The target was the major type 1 subunit fimbrin (pilin) from Luteibacter.

Target sequence: MKISTITLAIAITLGATSFTAGAADLDGTINFTGSLTTSTCLIEGKPPGQNLAKKDVDLGGVPIGKLATAGATAGDRGFSITIGGSGDTGCEDGKLARVGFDTSSPLLDTTTGRLNVDAGGATGVQIEVANQDDDKAIHMFTERSHPVVIANHTAVIPLIARYHSLGNPVAGTANSRIGFNVTFD

Starting antibody Fv, numbered sequentially along each chain: VH: QVHLVQSGSELKKPGASVKVSCKASGYDFTLYKMKWVRQAPGQGLEWMGWIRPSSGEPAYAQGFTGRFVFSLDTSVDTAFLEISSLKTEDTGIYYCATLTLKYENPDDNDLTKEEVWGRGTLVTVSS VL: QSVLTQPPSASGTPGQSVNISCSGSSSNIGDDYVYWYQQLPGTAPKLLIYRTNNRASGVPDRFSGSKSDTSASLAISGLRSEDEADYYCATSDDYYDPDLFGGGTKLTVL

All structures and changes in binding described here came from computation, and none was checked by experiment.

The first step combined heavy-chain S55A + D110Y. Ser55 had rested against target Pro147, while Asp110 had formed a salt bridge with target Lys66 and a hydrogen bond to the Asp76 backbone. The pair was predicted to impair binding. It could not be placed reliably on the target, and neither mutation could be singled out as the cause.

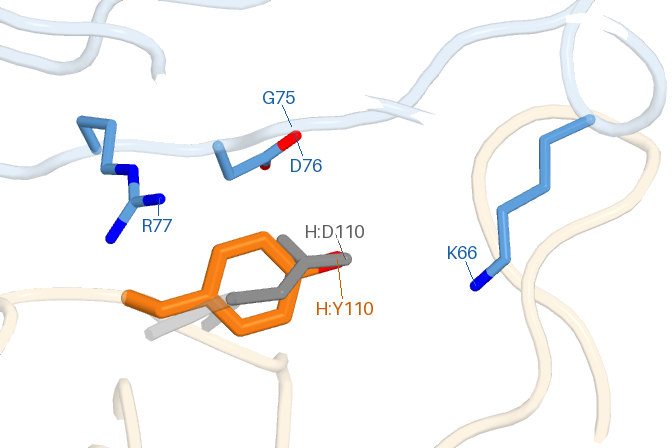
Heavy-chain D110Y near target Lys66, Asp76 and Arg77, with the old side chain gray, the new one orange and target residues blue. The close-ups each come from a single predicted structure, whose polar contacts are dashed; some don't hold up in repeat predictions, and the text doesn't count them.

Next came heavy-chain Y32H + light-chain Y35T. Tyr32 had hydrogen-bonded to target Gln132, and Tyr35 had only grazed target Asp135. The combination was predicted to be neutral and was not kept. His32 made faint contact and Thr35 nothing lasting, but heavy-chain Leu99 settled against target Asp134 and Asp135. That gain may have helped offset the losses, which included the salt bridge from heavy-chain Lys113 to target Asp135.

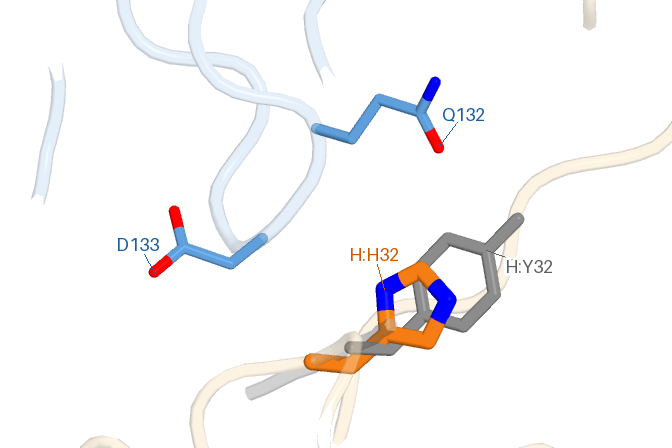
Heavy-chain Y32H beside target Gln132 and Asp133.

Heavy-chain S54Y replaced a serine that lay against target Val148 and shared a backbone hydrogen bond with Val149. This mutation was predicted to be deleterious. No dependable binding arrangement emerged, perhaps because a large ring could not fit where the two backbones met.

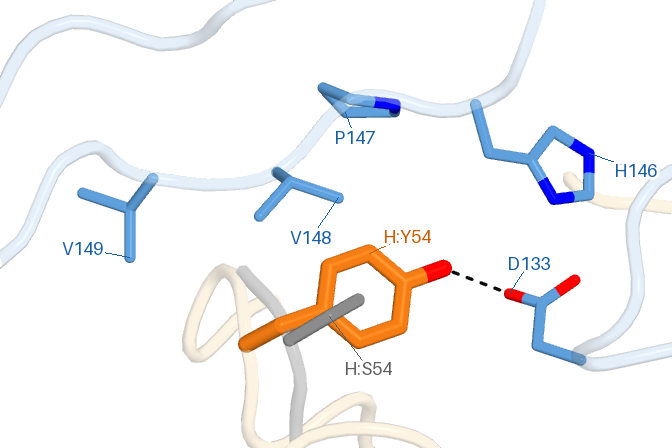
Heavy-chain S54Y with target Pro147, Val148 and Val149.

Light-chain D99L changed a CDR-L3 aspartate that only brushed target Lys136. The variant was predicted to bind more weakly, and its placement was uncertain. So faint a contact explained little, though the negative charge may have complemented the lysine or supported the loop's shape.

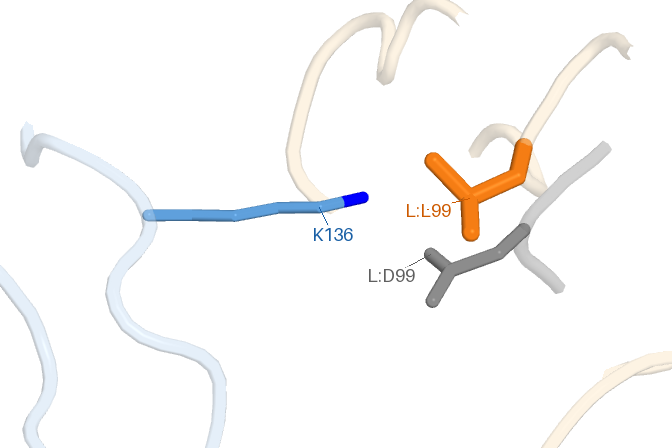
Light-chain D99L near target Lys136.

In CDR-H1, heavy-chain L31I altered a leucine that leaned on target Pro158. It was predicted to improve binding, and this design became the incumbent. Ile31 met the same proline, preserving a nonpolar pairing, so the contacts did not account for the gain.

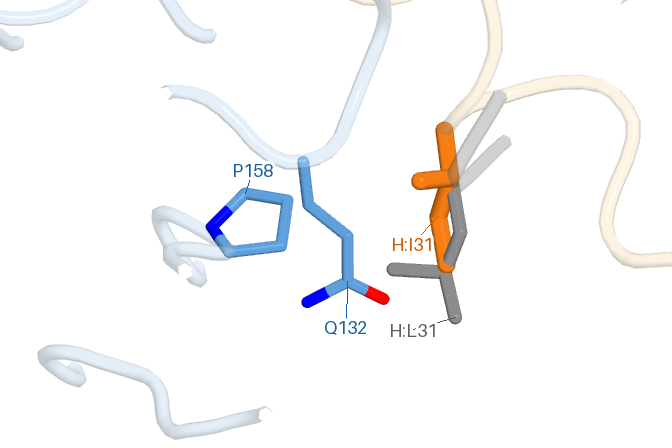
Heavy-chain L31I with target Gln132 and Pro158.

The following step tested light-chain Y35W + D94E, at positions that had skimmed target Asp135 and Lys136, respectively. Together they were predicted to be harmless but no better than the incumbent, which stayed. Trp35 remained marginal and Glu94 found no stable partner, suggesting that neither side chain contributed much.

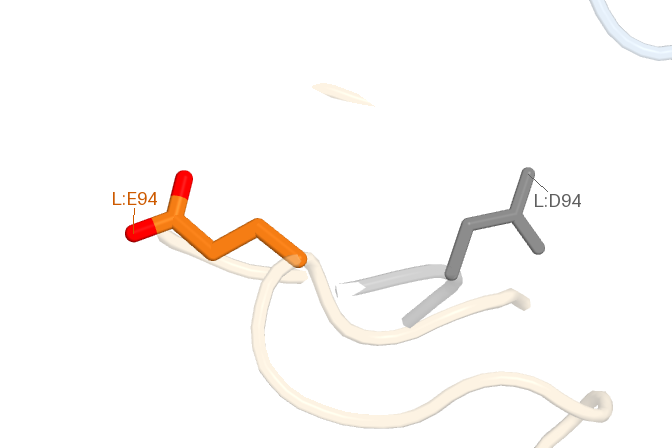
Light-chain D94E, with the old binder overlaid on the new pose and no target residue close enough to draw.

Heavy-chain D110L removed the aspartate that had engaged target Lys66 and the Asp76 backbone. The change was predicted to be neutral and was set aside. Leu110 lay against target Gly75 instead, while light-chain Tyr95 gained contact with target Glu143 and heavy-chain Tyr32 lost its hydrogen bond. The Lys66 salt bridge appeared dispensable, as exposed ion pairs often are.

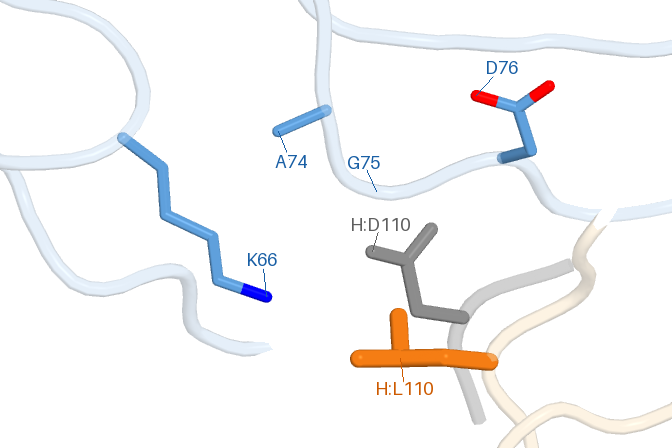
Heavy-chain D110L among target Lys66, Gly75 and Asp76.

Heavy-chain K113R exchanged a lysine that formed a salt bridge with target Asp135 but also sat near the positive charge of target Arg162. Arginine was predicted to be beneficial and entered the incumbent. It kept the salt bridge and added a hydrogen bond to the target Gln132 backbone, although heavy-chain Tyr32 lost its bond to that residue. The broad guanidinium group probably helped by reaching two partners at once.

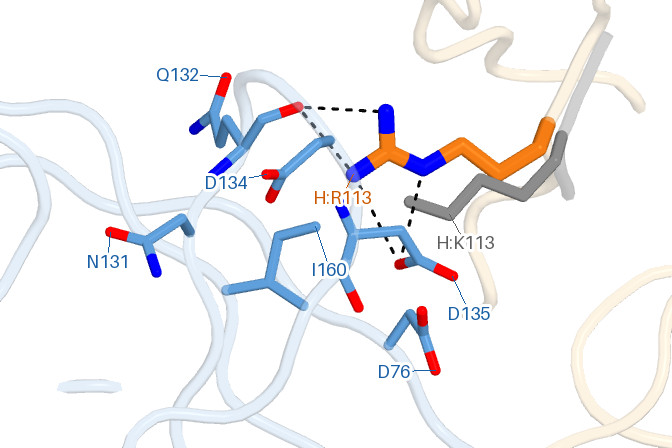
Heavy-chain K113R with target Gln132, Asp134 and Asp135.

Heavy-chain S54A trimmed the serine beside target Val148 and Val149, which by then also hydrogen-bonded to the Pro147 backbone. Binding was predicted to be essentially unchanged, so serine stayed. Ala54 lost the bond to Pro147 but retained the other contacts. Taken with the tyrosine result, this suggested that small size mattered more here than the hydroxyl.

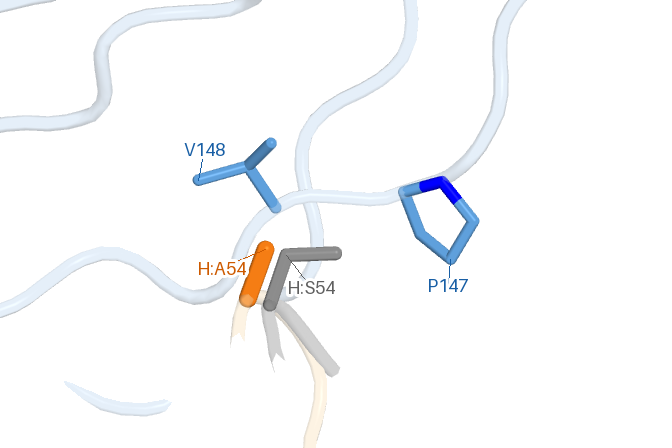
Heavy-chain S54A beside target Pro147 and Val148.

Two CDR-H3 residues changed together in heavy-chain L99I + L101F. Leu99 had hovered at the edge of target Asp133, Asp134 and Asp135, and Leu101 had pressed against target Gln132 and Ile160. This design was predicted to bind more tightly and became the incumbent. Ile99 sat firmly against all three aspartates, while Phe101 added Asp135 to the leucine's partners. Heavy-chain Tyr32 regained its bond to target Gln132 as heavy-chain Arg113 lost its own. Closer packing was a plausible reason for the gain, but the credit could not be divided between the mutations.

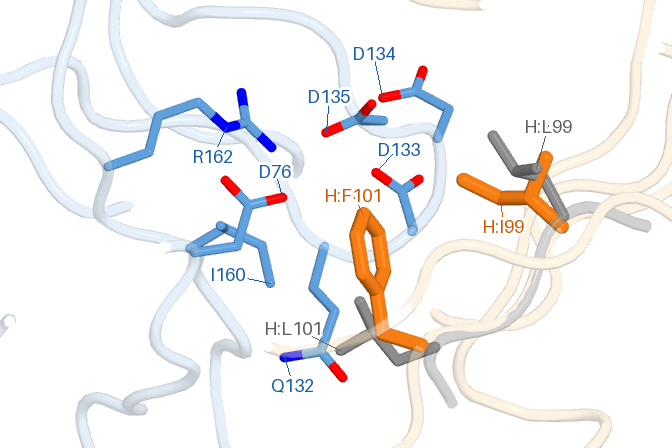
Heavy-chain L99I + L101F with target Gln132, Asp133, Asp134, Asp135 and Ile160.

Heavy-chain Y32A removed a side chain that now both hydrogen-bonded to target Gln132 and covered Gln132 and Asp133. It was predicted to be very harmful. Ala32 scarcely reached Asp133, and heavy-chain Ile99 lost its hold on target Asp133 and Asp135. The ring therefore seemed to support neighboring contacts as well as its own.

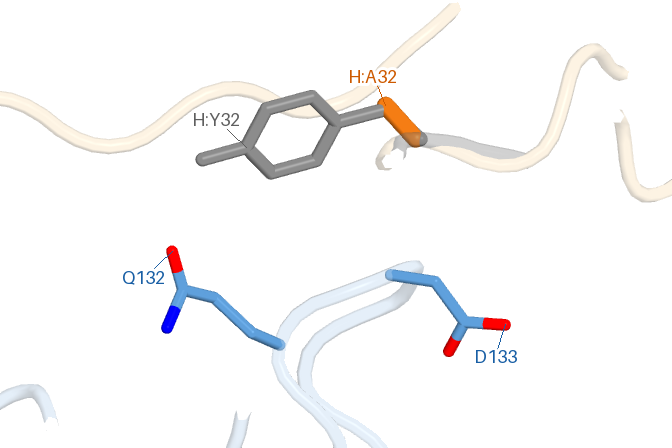
Heavy-chain Y32A near target Gln132 and Asp133.

Heavy-chain Y32D put an acid in place of the same tyrosine beside target Gln132 and Asp133. This was predicted to impair binding severely, and no trustworthy complex was obtained. Losing the ring and placing a negative charge near the target's aspartates probably both hurt. Histidine, tolerated earlier as part of a pair, had at least kept a ring.

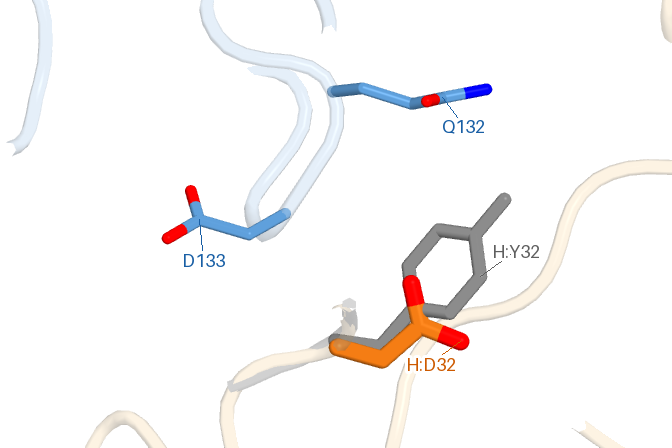
Heavy-chain Y32D near target Gln132 and Asp133.

Light-chain S92W enlarged a CDR-L3 serine that made only glancing contact with target Lys136 in the incumbent. The mutation was predicted to be helpful and was carried forward. Trp92 lay against target Asp134 and Lys136, although light-chain Asn53 lost a hydrogen bond to target Thr69. The indole likely filled spare room, offering a broad face to the lysine's long side chain.

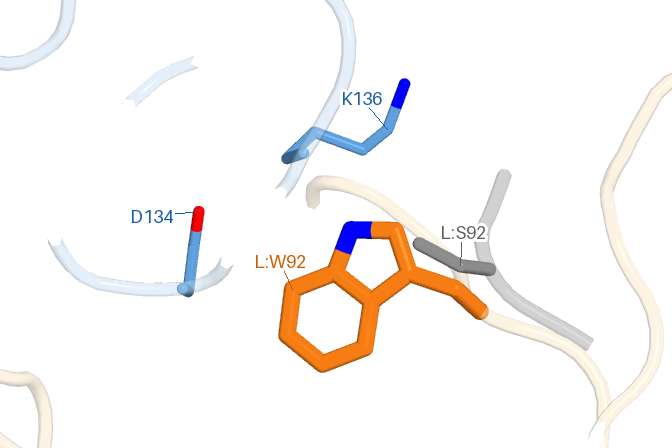
Light-chain S92W with target Asp134 and Lys136.

Heavy-chain F101H altered the ring that rested on target Gln132, Asp135 and Ile160. The variant was predicted to bind far more weakly. His101 still met Gln132 and Ile160 but not Asp135, and heavy-chain Arg52 lost its salt bridge to target Asp134. Since leucine had also served here, the site seemed to need hydrophobic bulk more than aromaticity.

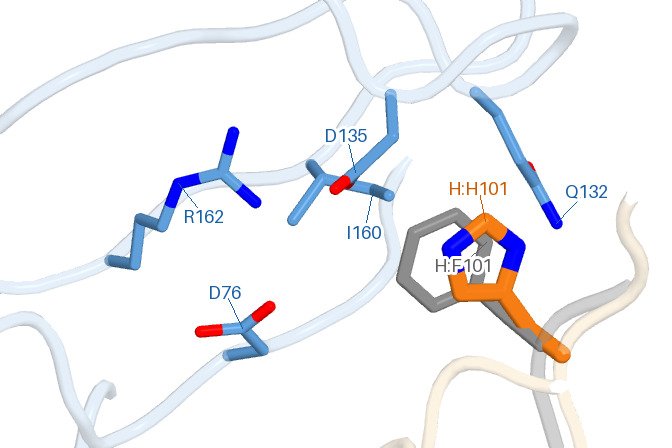
Heavy-chain F101H with target Gln132, Asp135 and Ile160.

Heavy-chain D110L was then tried on the newer incumbent, where Asp110 simply lay against target Gly75. It was again predicted to be neutral, and aspartate was retained. Leu110 touched target Gly75 and Arg77, and heavy-chain Asp108 gained a salt bridge to Arg77. The loop seemed able to trade contacts here without a net benefit.

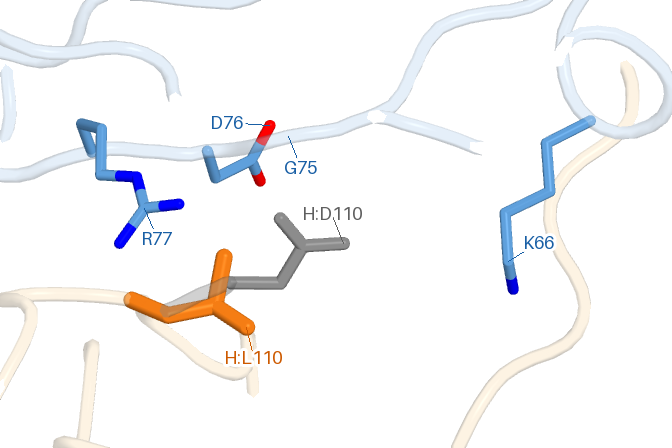
Heavy-chain D110L with target Gly75, Asp76 and Arg77.

Light-chain R51Y replaced an arginine that formed salt bridges with target Asp76 and Asp135, hydrogen-bonded to Thr73 and lay against the like-charged Arg162. Tyrosine was predicted to be strongly deleterious. The antibody could no longer be positioned with confidence, suggesting that pairing with two acids outweighed any repulsion from Arg162.

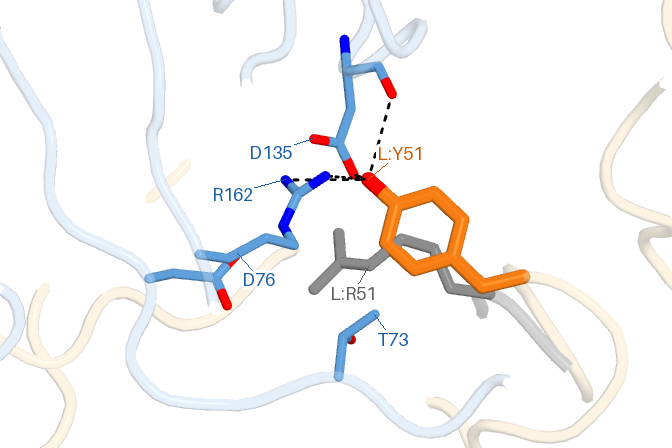
Light-chain R51Y among target Thr73, Asp76, Asp135 and Arg162.

The best design overall carried heavy-chain L31I + L99I + L101F + K113R and light-chain S92W. It was predicted to bind far more tightly than the starting antibody, with a confidently modelled interface.

Final sequence: VH: QVHLVQSGSELKKPGASVKVSCKASGYDFTIYKMKWVRQAPGQGLEWMGWIRPSSGEPAYAQGFTGRFVFSLDTSVDTAFLEISSLKTEDTGIYYCATITFKYENPDDNDLTREEVWGRGTLVTVSS VL: QSVLTQPPSASGTPGQSVNISCSGSSSNIGDDYVYWYQQLPGTAPKLLIYRTNNRASGVPDRFSGSKSDTSASLAISGLRSEDEADYYCATWDDYYDPDLFGGGTKLTVL

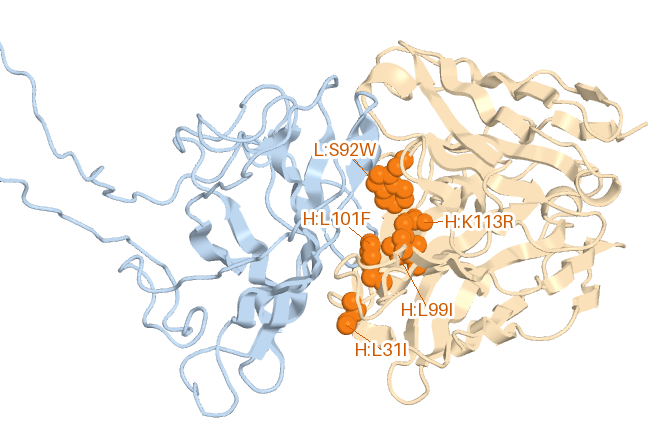
The final complex, with the target pale blue, the binder pale orange and the side chains that differ from the start shown as orange spheres.

Overall, the predictions favored a binder that met the target's acidic Gln132 to Lys136 loop with both positive charge and close packing. Heavy-chain Lys33, Arg52 and Arg113 and light-chain Arg51 supplied the salt bridges. Around them, the preferred side chains were tyrosine at heavy-chain 32, hydrophobic residues at heavy-chain 31, 99 and 101, and tryptophan at light-chain 92. Heavy-chain 54 suited a small residue that let its backbone pair with target Val149, whereas heavy-chain 110 accepted either aspartate or leucine. Light-chain Tyr33 hydrogen-bonded to target Glu128 and His164, though it was never varied.

The predictions argued against a small or acidic residue at heavy-chain 32, a bulky one at heavy-chain 54 and a polar ring at heavy-chain 101. They also disfavored trading light-chain Arg51 for tyrosine or light-chain Asp99 for leucine.